The target was L-rhamnose mutarotase: MRVALHTKVRADRVAEYEAAHREVPAELTAAIRAAGASSWTIWRSGTDLFHVLECEDYARLLAELEQLPVNVAWQARMAESLDVVHDYSGAGADAGLPLVWELP

The starting design was a 75-residue minibinder: SEREEAIKRAKGRIKIALKVAKVEREEIKEYGEEKAHEKYKDLKEKAYKRIMEDVEEYNLNEEEYKKKLEKIFNQ

Here is the predicted structure of the unmutated complex.
């Protein structure tokens, strides 16, 4: 399934956010793939972040990552730069952007 | 309002602080107190600072948030 997300980075932390994503821990990317994600891309416009990810089941992906130590450390690190932190609960699983149109 | 949004942000950051404290306690059992504290020390300090920045900027209850964070990180 494909999921689109909109998140925000603090205006004064854009460079820090981007620098952190140049050094994502290999353990974290392996855990994301093991949880069923095949791709995850983040695009930025100003302070707006747009995620597109492909996964088997997004609710399961969030549940598997939520308490995983490497992901918890990453969430805490991202919380320094993000305006609103990522929600790994059931409500967070429903927070994806609605699909408007897809090329057949 | 901006203040209401700051409260929502603080609640989300408190949830992350709880998760950090939980994984640290689990890692104390596995790797010992010294290694676990060193691994999470910087994250805890930065989480505290980030939350208290919003508390100060938006005039939230400083003593309430300090007490909550101290309870979370010193369990």
């Amino acid at each position: 399934m494909r999921v689109a997300l909109h998140t925000k980075v603090r205006a004064d932390r854009v460079a820090e956010y981007e620098a952190a994503h140049r050094e994502v821990p290999a353990e974290l990317t392996a855990a994301i793939r093991a949880a069923g994600a095949s791709s995850w891309t983040i695009w930025r416009s100003g302070t707006d972040l747009f995620h597109v990810l492909e996964c088997e089941d997004y609710a399961r992906l969030l549940a598997e990552l939520e308490q995983l130590p490497v992901n918890v450390a990453w969430q805490a690190r991202m919380a320094e730069s993000l305006d609103v932190v990522h929600d790994y609960s059931g409500a967070g699983a429903d927070a994806g952007l609605p699909l408007v149109w897809e090329l057949p | 309002s901006e203040r209401e949004e700051a409260i929502k942000r603080a609640k989300g950051r408190i949830k992350i602080a709880l998760k950090v404290a939980k994984v640290e306690r689990e890692e104390i059992k596995e790797y010992g107190e010294e290694k676990a504290h060193e691994k999470y020390k910087d994250l805890k300090e930065k989480a505290y600072k980030r939350i208290m920045e919003d508390v100060e900027e938006y005039n939230l209850n400083e003593e309430e948030y300090k007490k909550k964070l101290e309870k979370i990180f010193n369990q």

All structures and effects on binding were predicted by computation, not measured.

The first variant carried Y40I, in the binder's second helix, where the tyrosine only grazed target P69. It ranked far worse than the starting design, and no reliable binding pose emerged. So slight a contact does not explain the loss, though the ring may have supported the binder's own fold.

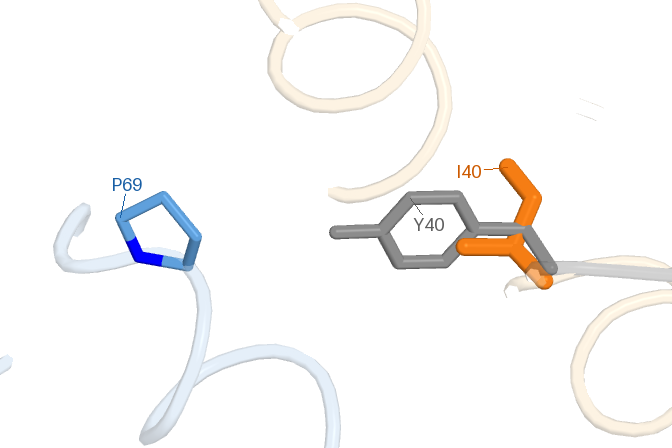
Y40I is overlaid on the earlier pose near target P69, with the old side chain gray, the new one orange and target residues blue. The close-ups each come from a single predicted structure, whose polar contacts are dashed; a bond that most other predictions lack is treated as absent in the text.

R50Q replaced a second-helix arginine that sat near another positive charge, target R10. Predicted binding was about the same, so the starting design remained the running best. The glutamine packed against target E80 and hydrogen-bonded to its backbone, but neither this nor removing the charge brought a net gain.

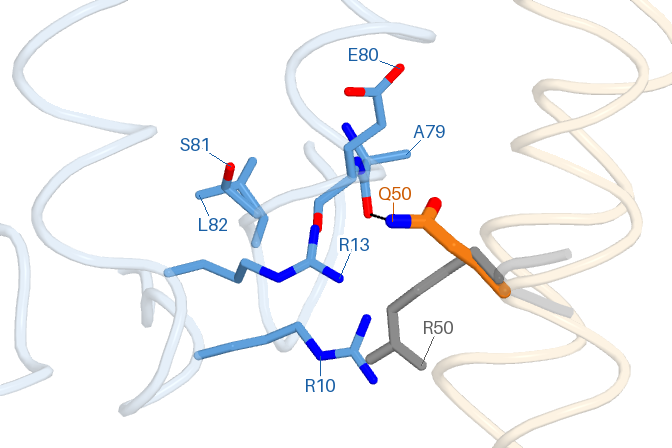
R50Q is shown with target R10, A79, E80 and L82.

Two first-helix mutations came together, V23K and E26R. Binder V23 had rested on target P69 and V72, while E26 had no lasting target contact. The pair ranked worse and could not be placed with confidence. A charged lysine probably suited that nonpolar patch poorly, although either mutation could have been responsible.

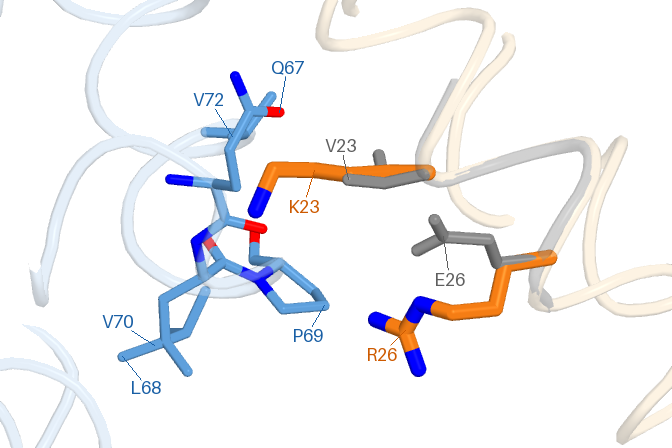
V23K and E26R are overlaid on the earlier pose near target Q67, P69 and V72.

L43A shortened a second-helix leucine that lay against target A73, A76 and R77. This mutation was expected to hurt, and the pose became uncertain. Alanine probably could not reach the helical surface that leucine had covered.

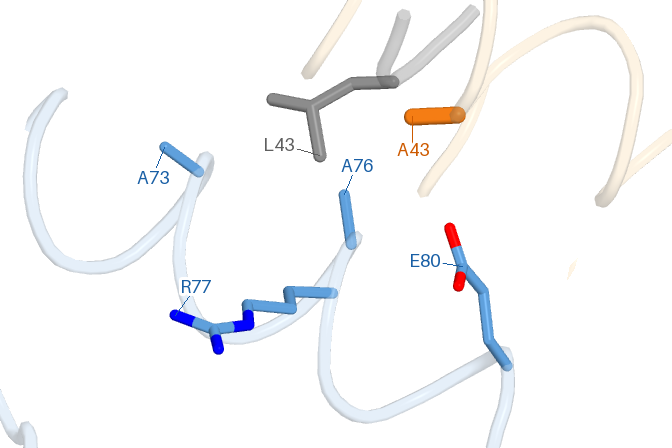
L43A is shown with target A73, A76, R77 and E80.

The next variant combined R9M and K22R in the first helix. Binder R9 had packed against target D83 and formed a salt bridge with it, while K22 merely brushed target Q67. The variant was predicted to bind better and became the running best. M9 now lay on target V84, and R22 packed against Q67 with hydrogen bonds to its side chain and backbone. A nonpolar partner for valine and arginine's extra hydrogen-bond donors were both plausible benefits, which this variant could not separate.

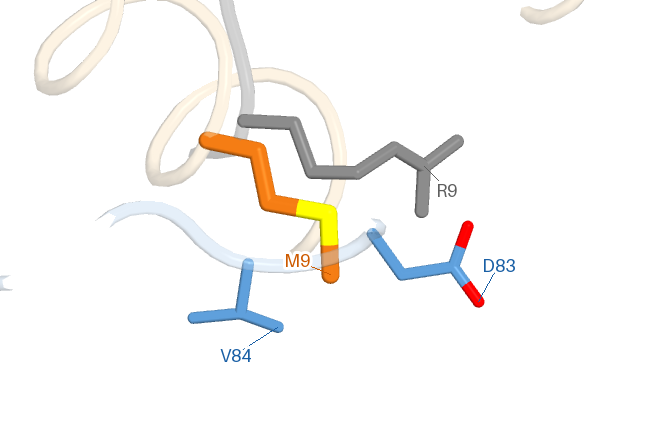
R9M is shown with target D83 and V84.

V23F put an aromatic ring where the binder's valine met target P69 and V72. Predicted binding was far weaker, with no dependable pose. Phenylalanine kept the position nonpolar, so its bulk was the likely problem.

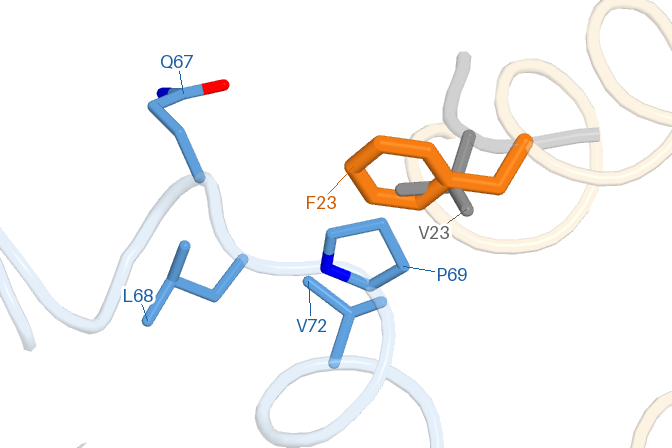
V23F is shown with target Q67, P69 and V72.

K46R exchanged positive side chains in the second helix, where lysine leaned on target E80. The ranking hardly moved, and the mutation was not kept. R46 formed a salt bridge with E80 but also approached the positive target R77. Elsewhere, binder R50 gained packing and a backbone hydrogen bond with E80, and binder E53 paired with target R13, while the binder's own R13 lost its bond to the target D83 backbone. These gains and costs may have cancelled.

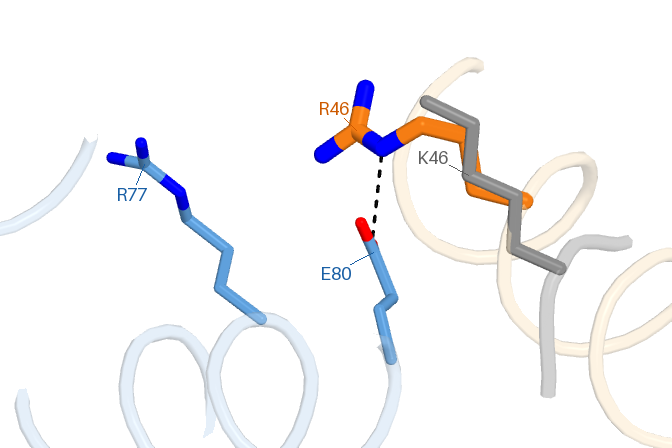
K46R is shown with target R77 and E80.

K19Y altered a first-helix lysine that packed against target E66 and V72, formed a salt bridge with E66 and hydrogen-bonded to Q75. It was predicted to destabilize the complex greatly, leaving the binder's placement unresolved. The likely reason was that a neutral, rigid ring could not replace a flexible positive partner for E66.

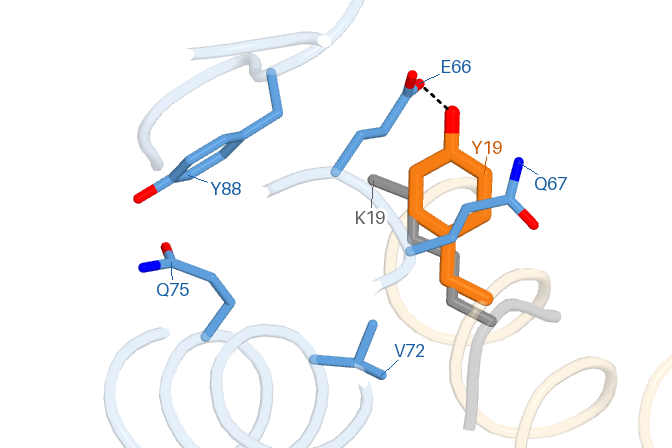
K19Y is shown with target E66, V72 and Q75.

V23G removed the binder side chain that covered target P69 and V72. The variant ranked far worse and had no convincing pose. Glycine offers almost nothing to pack with, and it may also have loosened the helix.

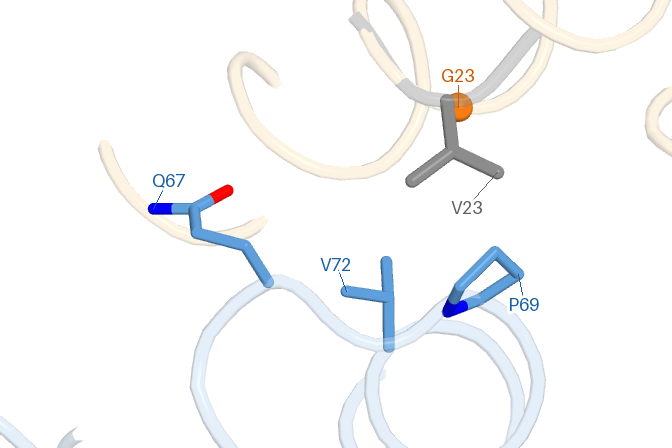
V23G is overlaid on the earlier pose near target P69 and V72.

R13Y changed a first-helix arginine that hydrogen-bonded to the backbone of target A79, L82 and D83 and lay against V85. Binding was predicted to be much weaker, and no trustworthy pose was found. Arginine can donate hydrogen bonds to several carbonyls where a helix ends, a role that tyrosine's lone hydroxyl probably could not fill.

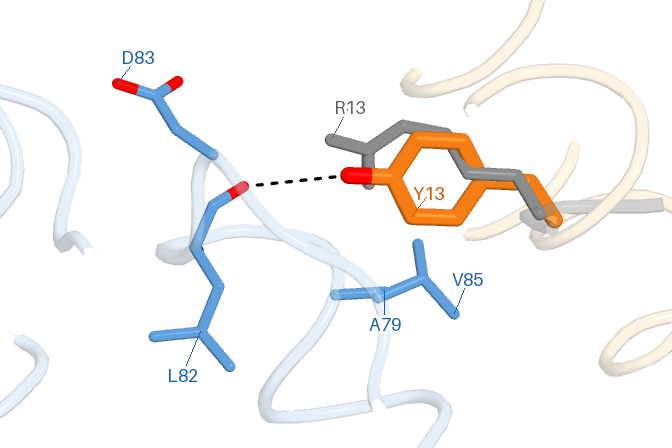
R13Y is shown with target A79, L82, D83 and V85.

K46G stripped away the binder lysine that leaned on target E80. It ranked better and joined R9M and K22R in the running best. Glycine scarcely touched E80, but binder R50 now packed against that residue and bonded to its backbone, and binder E53 formed a salt bridge with target R13. Because K46R had gained these contacts too, they were not a full explanation. Removing a positive charge near target R77 may have made the difference.

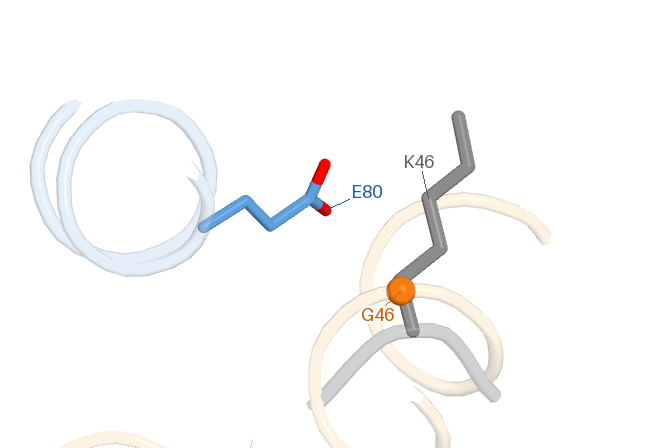
K46G is shown with target E80.

A47L enlarged a second-helix alanine in marginal contact with target E80. It was expected neither to help nor to hurt, and alanine stayed. Leucine only skimmed target A79 and E80, apparently burying too little surface to matter, although binder R50 gained a hydrogen bond to the A79 backbone.

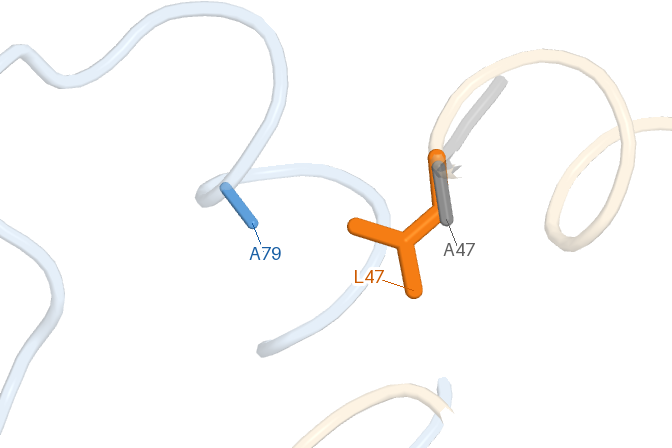
A47L is shown with target A79.

R13V and A47K together replaced the binder arginine that held the target backbone at A79, L82 and D83 and the alanine beside target E80. This variant was predicted to bind far worse, and its pose was uncertain. Valine's inability to make side-chain hydrogen bonds was the likelier cause, but a cost from the lysine could not be excluded.

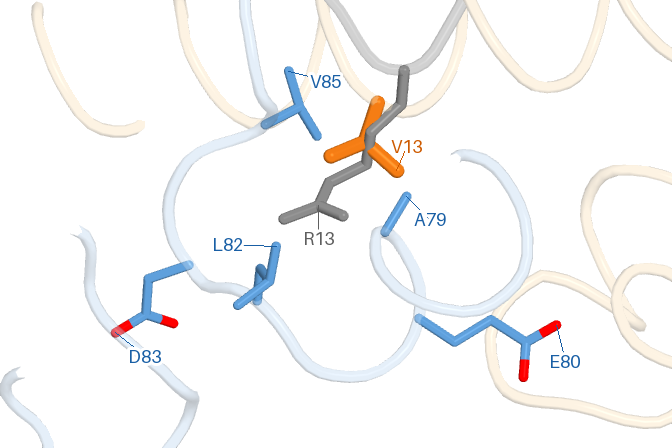
R13V is overlaid on the earlier pose near target A79, L82 and D83.

K19R and E27Q both fell in the first helix. Binder K19 had engaged target E66, V72 and Q75, whereas E27 only grazed target P69. The pair was predicted to stabilize the complex, and both were carried forward. R19 kept all of lysine's contacts, and Q27 remained peripheral. Binder R50 gained packing on target R10 but lost its bond to the E80 backbone, binder R13 left target V85, and binder E53 lost its salt bridge with target R13. These contacts did not explain the gain or show which mutation produced it.

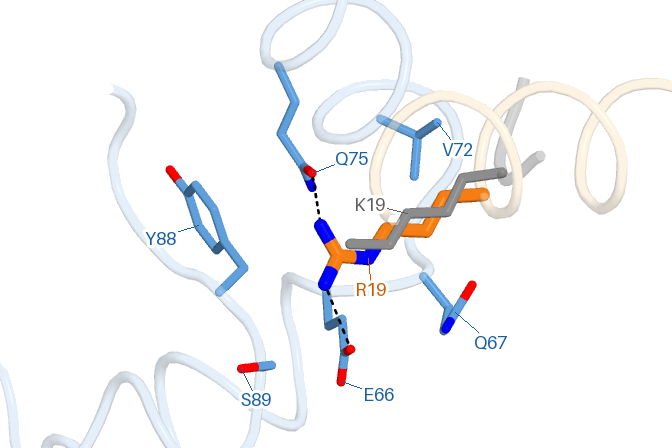
K19R is shown with target E66, V72 and Q75.

R13P was then paired with R50D. In the running best, binder R13 bonded to the backbone of target A79 and L82, while R50 packed against target R10 and E80, bonded to the L82 backbone and formed a salt bridge with D83. The variant ranked far worse, with no reliable placement. Proline could have disrupted the first helix as well as removing hydrogen bonds, and aspartate could have repelled E80 and D83.

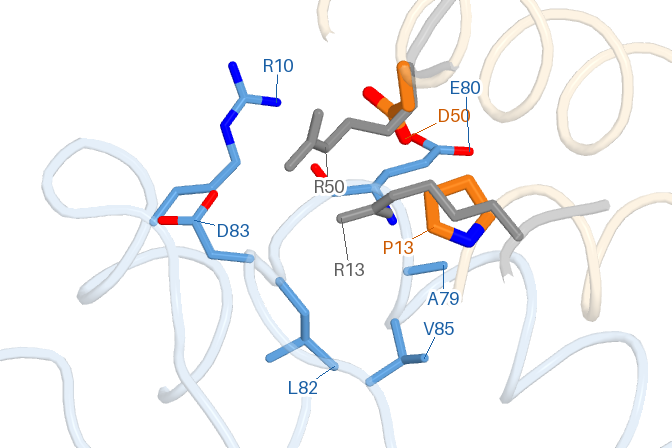
R13P and R50D are overlaid on the earlier pose near target R10, A79, E80, L82 and D83.

R13F and I16L changed the same backbone-binding arginine and a first-helix isoleucine nestled against target Q75, A76 and V85. Predicted binding was far weaker. F13 touched target A79 without hydrogen bonding, and L16 kept Q75 and A76 but lost V85. Binder R50 gained packing and a backbone bond at A79, apparently too little to offset the combined losses.

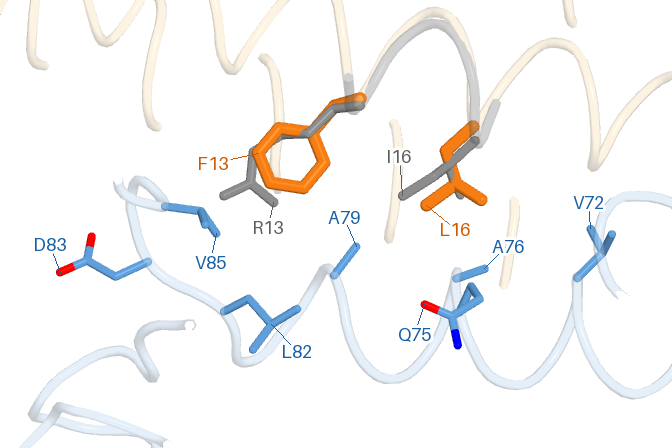
R13F and I16L are shown with target Q75, A76, A79 and V85.

R19N and V20Y altered binder neighbours that both rested on target V72, with R19 also holding E66 and Q75. Together they were expected to hurt greatly. The binder adopted a different pose, in which N19 lay against target A79 and Y20 had no steady partner. Loss of the salt bridge, crowding by the ring, or both may have displaced it.

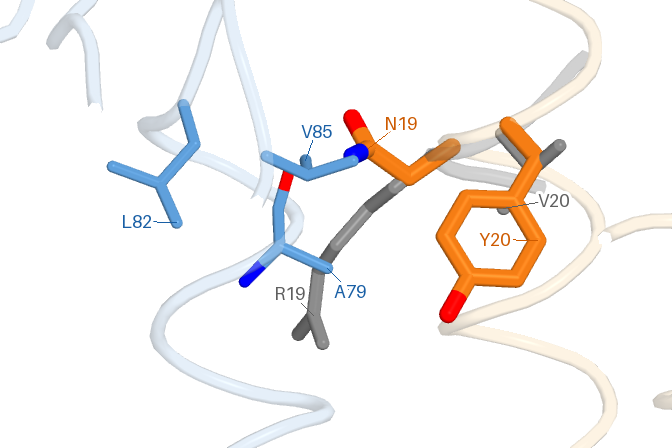
R19N and V20Y are shown near target A79, L82 and V85, with the old binder overlaid on the new pose.

M9R restored the starting arginine where the binder's methionine covered target V84. It ranked far worse than the running best. R9 touched target D83 without a salt bridge, and binder R50 lost its bond to the target L82 backbone. This single mutation showed that methionine mattered to the prediction in this background, probably through its nonpolar contact with V84.

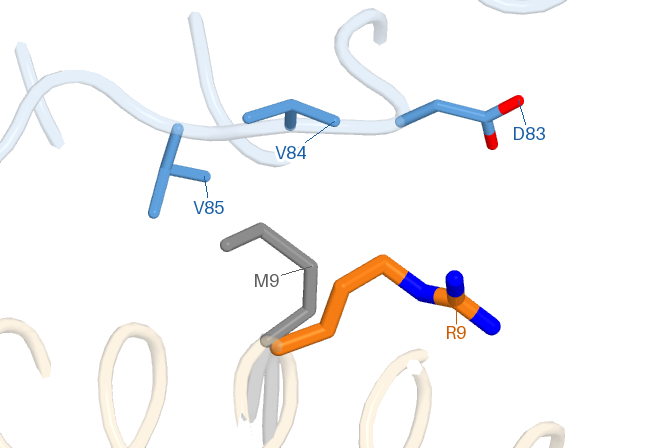
M9R is shown with target D83, V84 and V85.

The best design overall carried R9M, K19R, K22R, E27Q and K46G. It ranked far better than the start and had a confidently predicted interface.

Its sequence was: SEREEAIKMAKGRIKIALRVARVEREQIKEYGEEKAHEKYKDLKEGAYKRIMEDVEEYNLNEEEYKKKLEKIFNQ

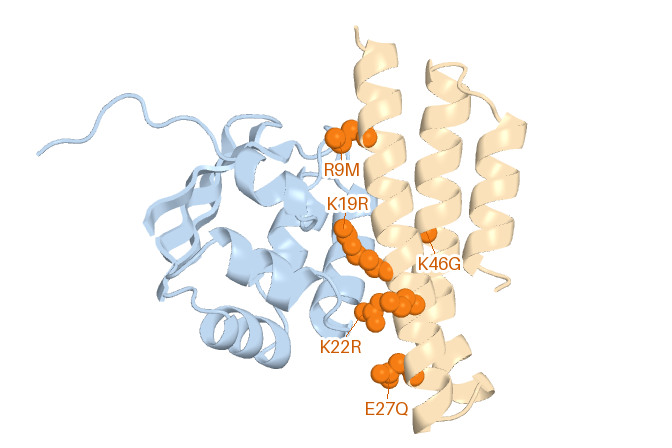
The final complex is shown with the target pale blue, the binder pale orange and the side chains that differ from the start as orange spheres.

Against this target, the predictions favored a line of nonpolar side chains on the binder's first helix: M9 on target V84, I16 on Q75, A76 and V85, V20 on V72, and a compact V23 on P69 and V72. Long, positive side chains flanked them, with binder R13 bonding to the target backbone at A79 and L82, arginine or lysine at 19 pairing with target E66, and R22 reaching target Q67. On the second helix, L43 covered target A73, A76 and R77, while R50 and E53 formed salt bridges with target D83 and R10, respectively. Binder position 46 did best with glycine, and position 50 tolerated glutamine in the starting design. The individual contributions of binder I16, V20, R22 and E53 were not isolated.

The predictions disfavored every variant that replaced binder R13, removed the charge at 19, or put a bulky, charged or absent side chain at 23. They also argued against arginine at 9, shortening L43, and exchanging Y40 for isoleucine, even though that tyrosine hardly met the target.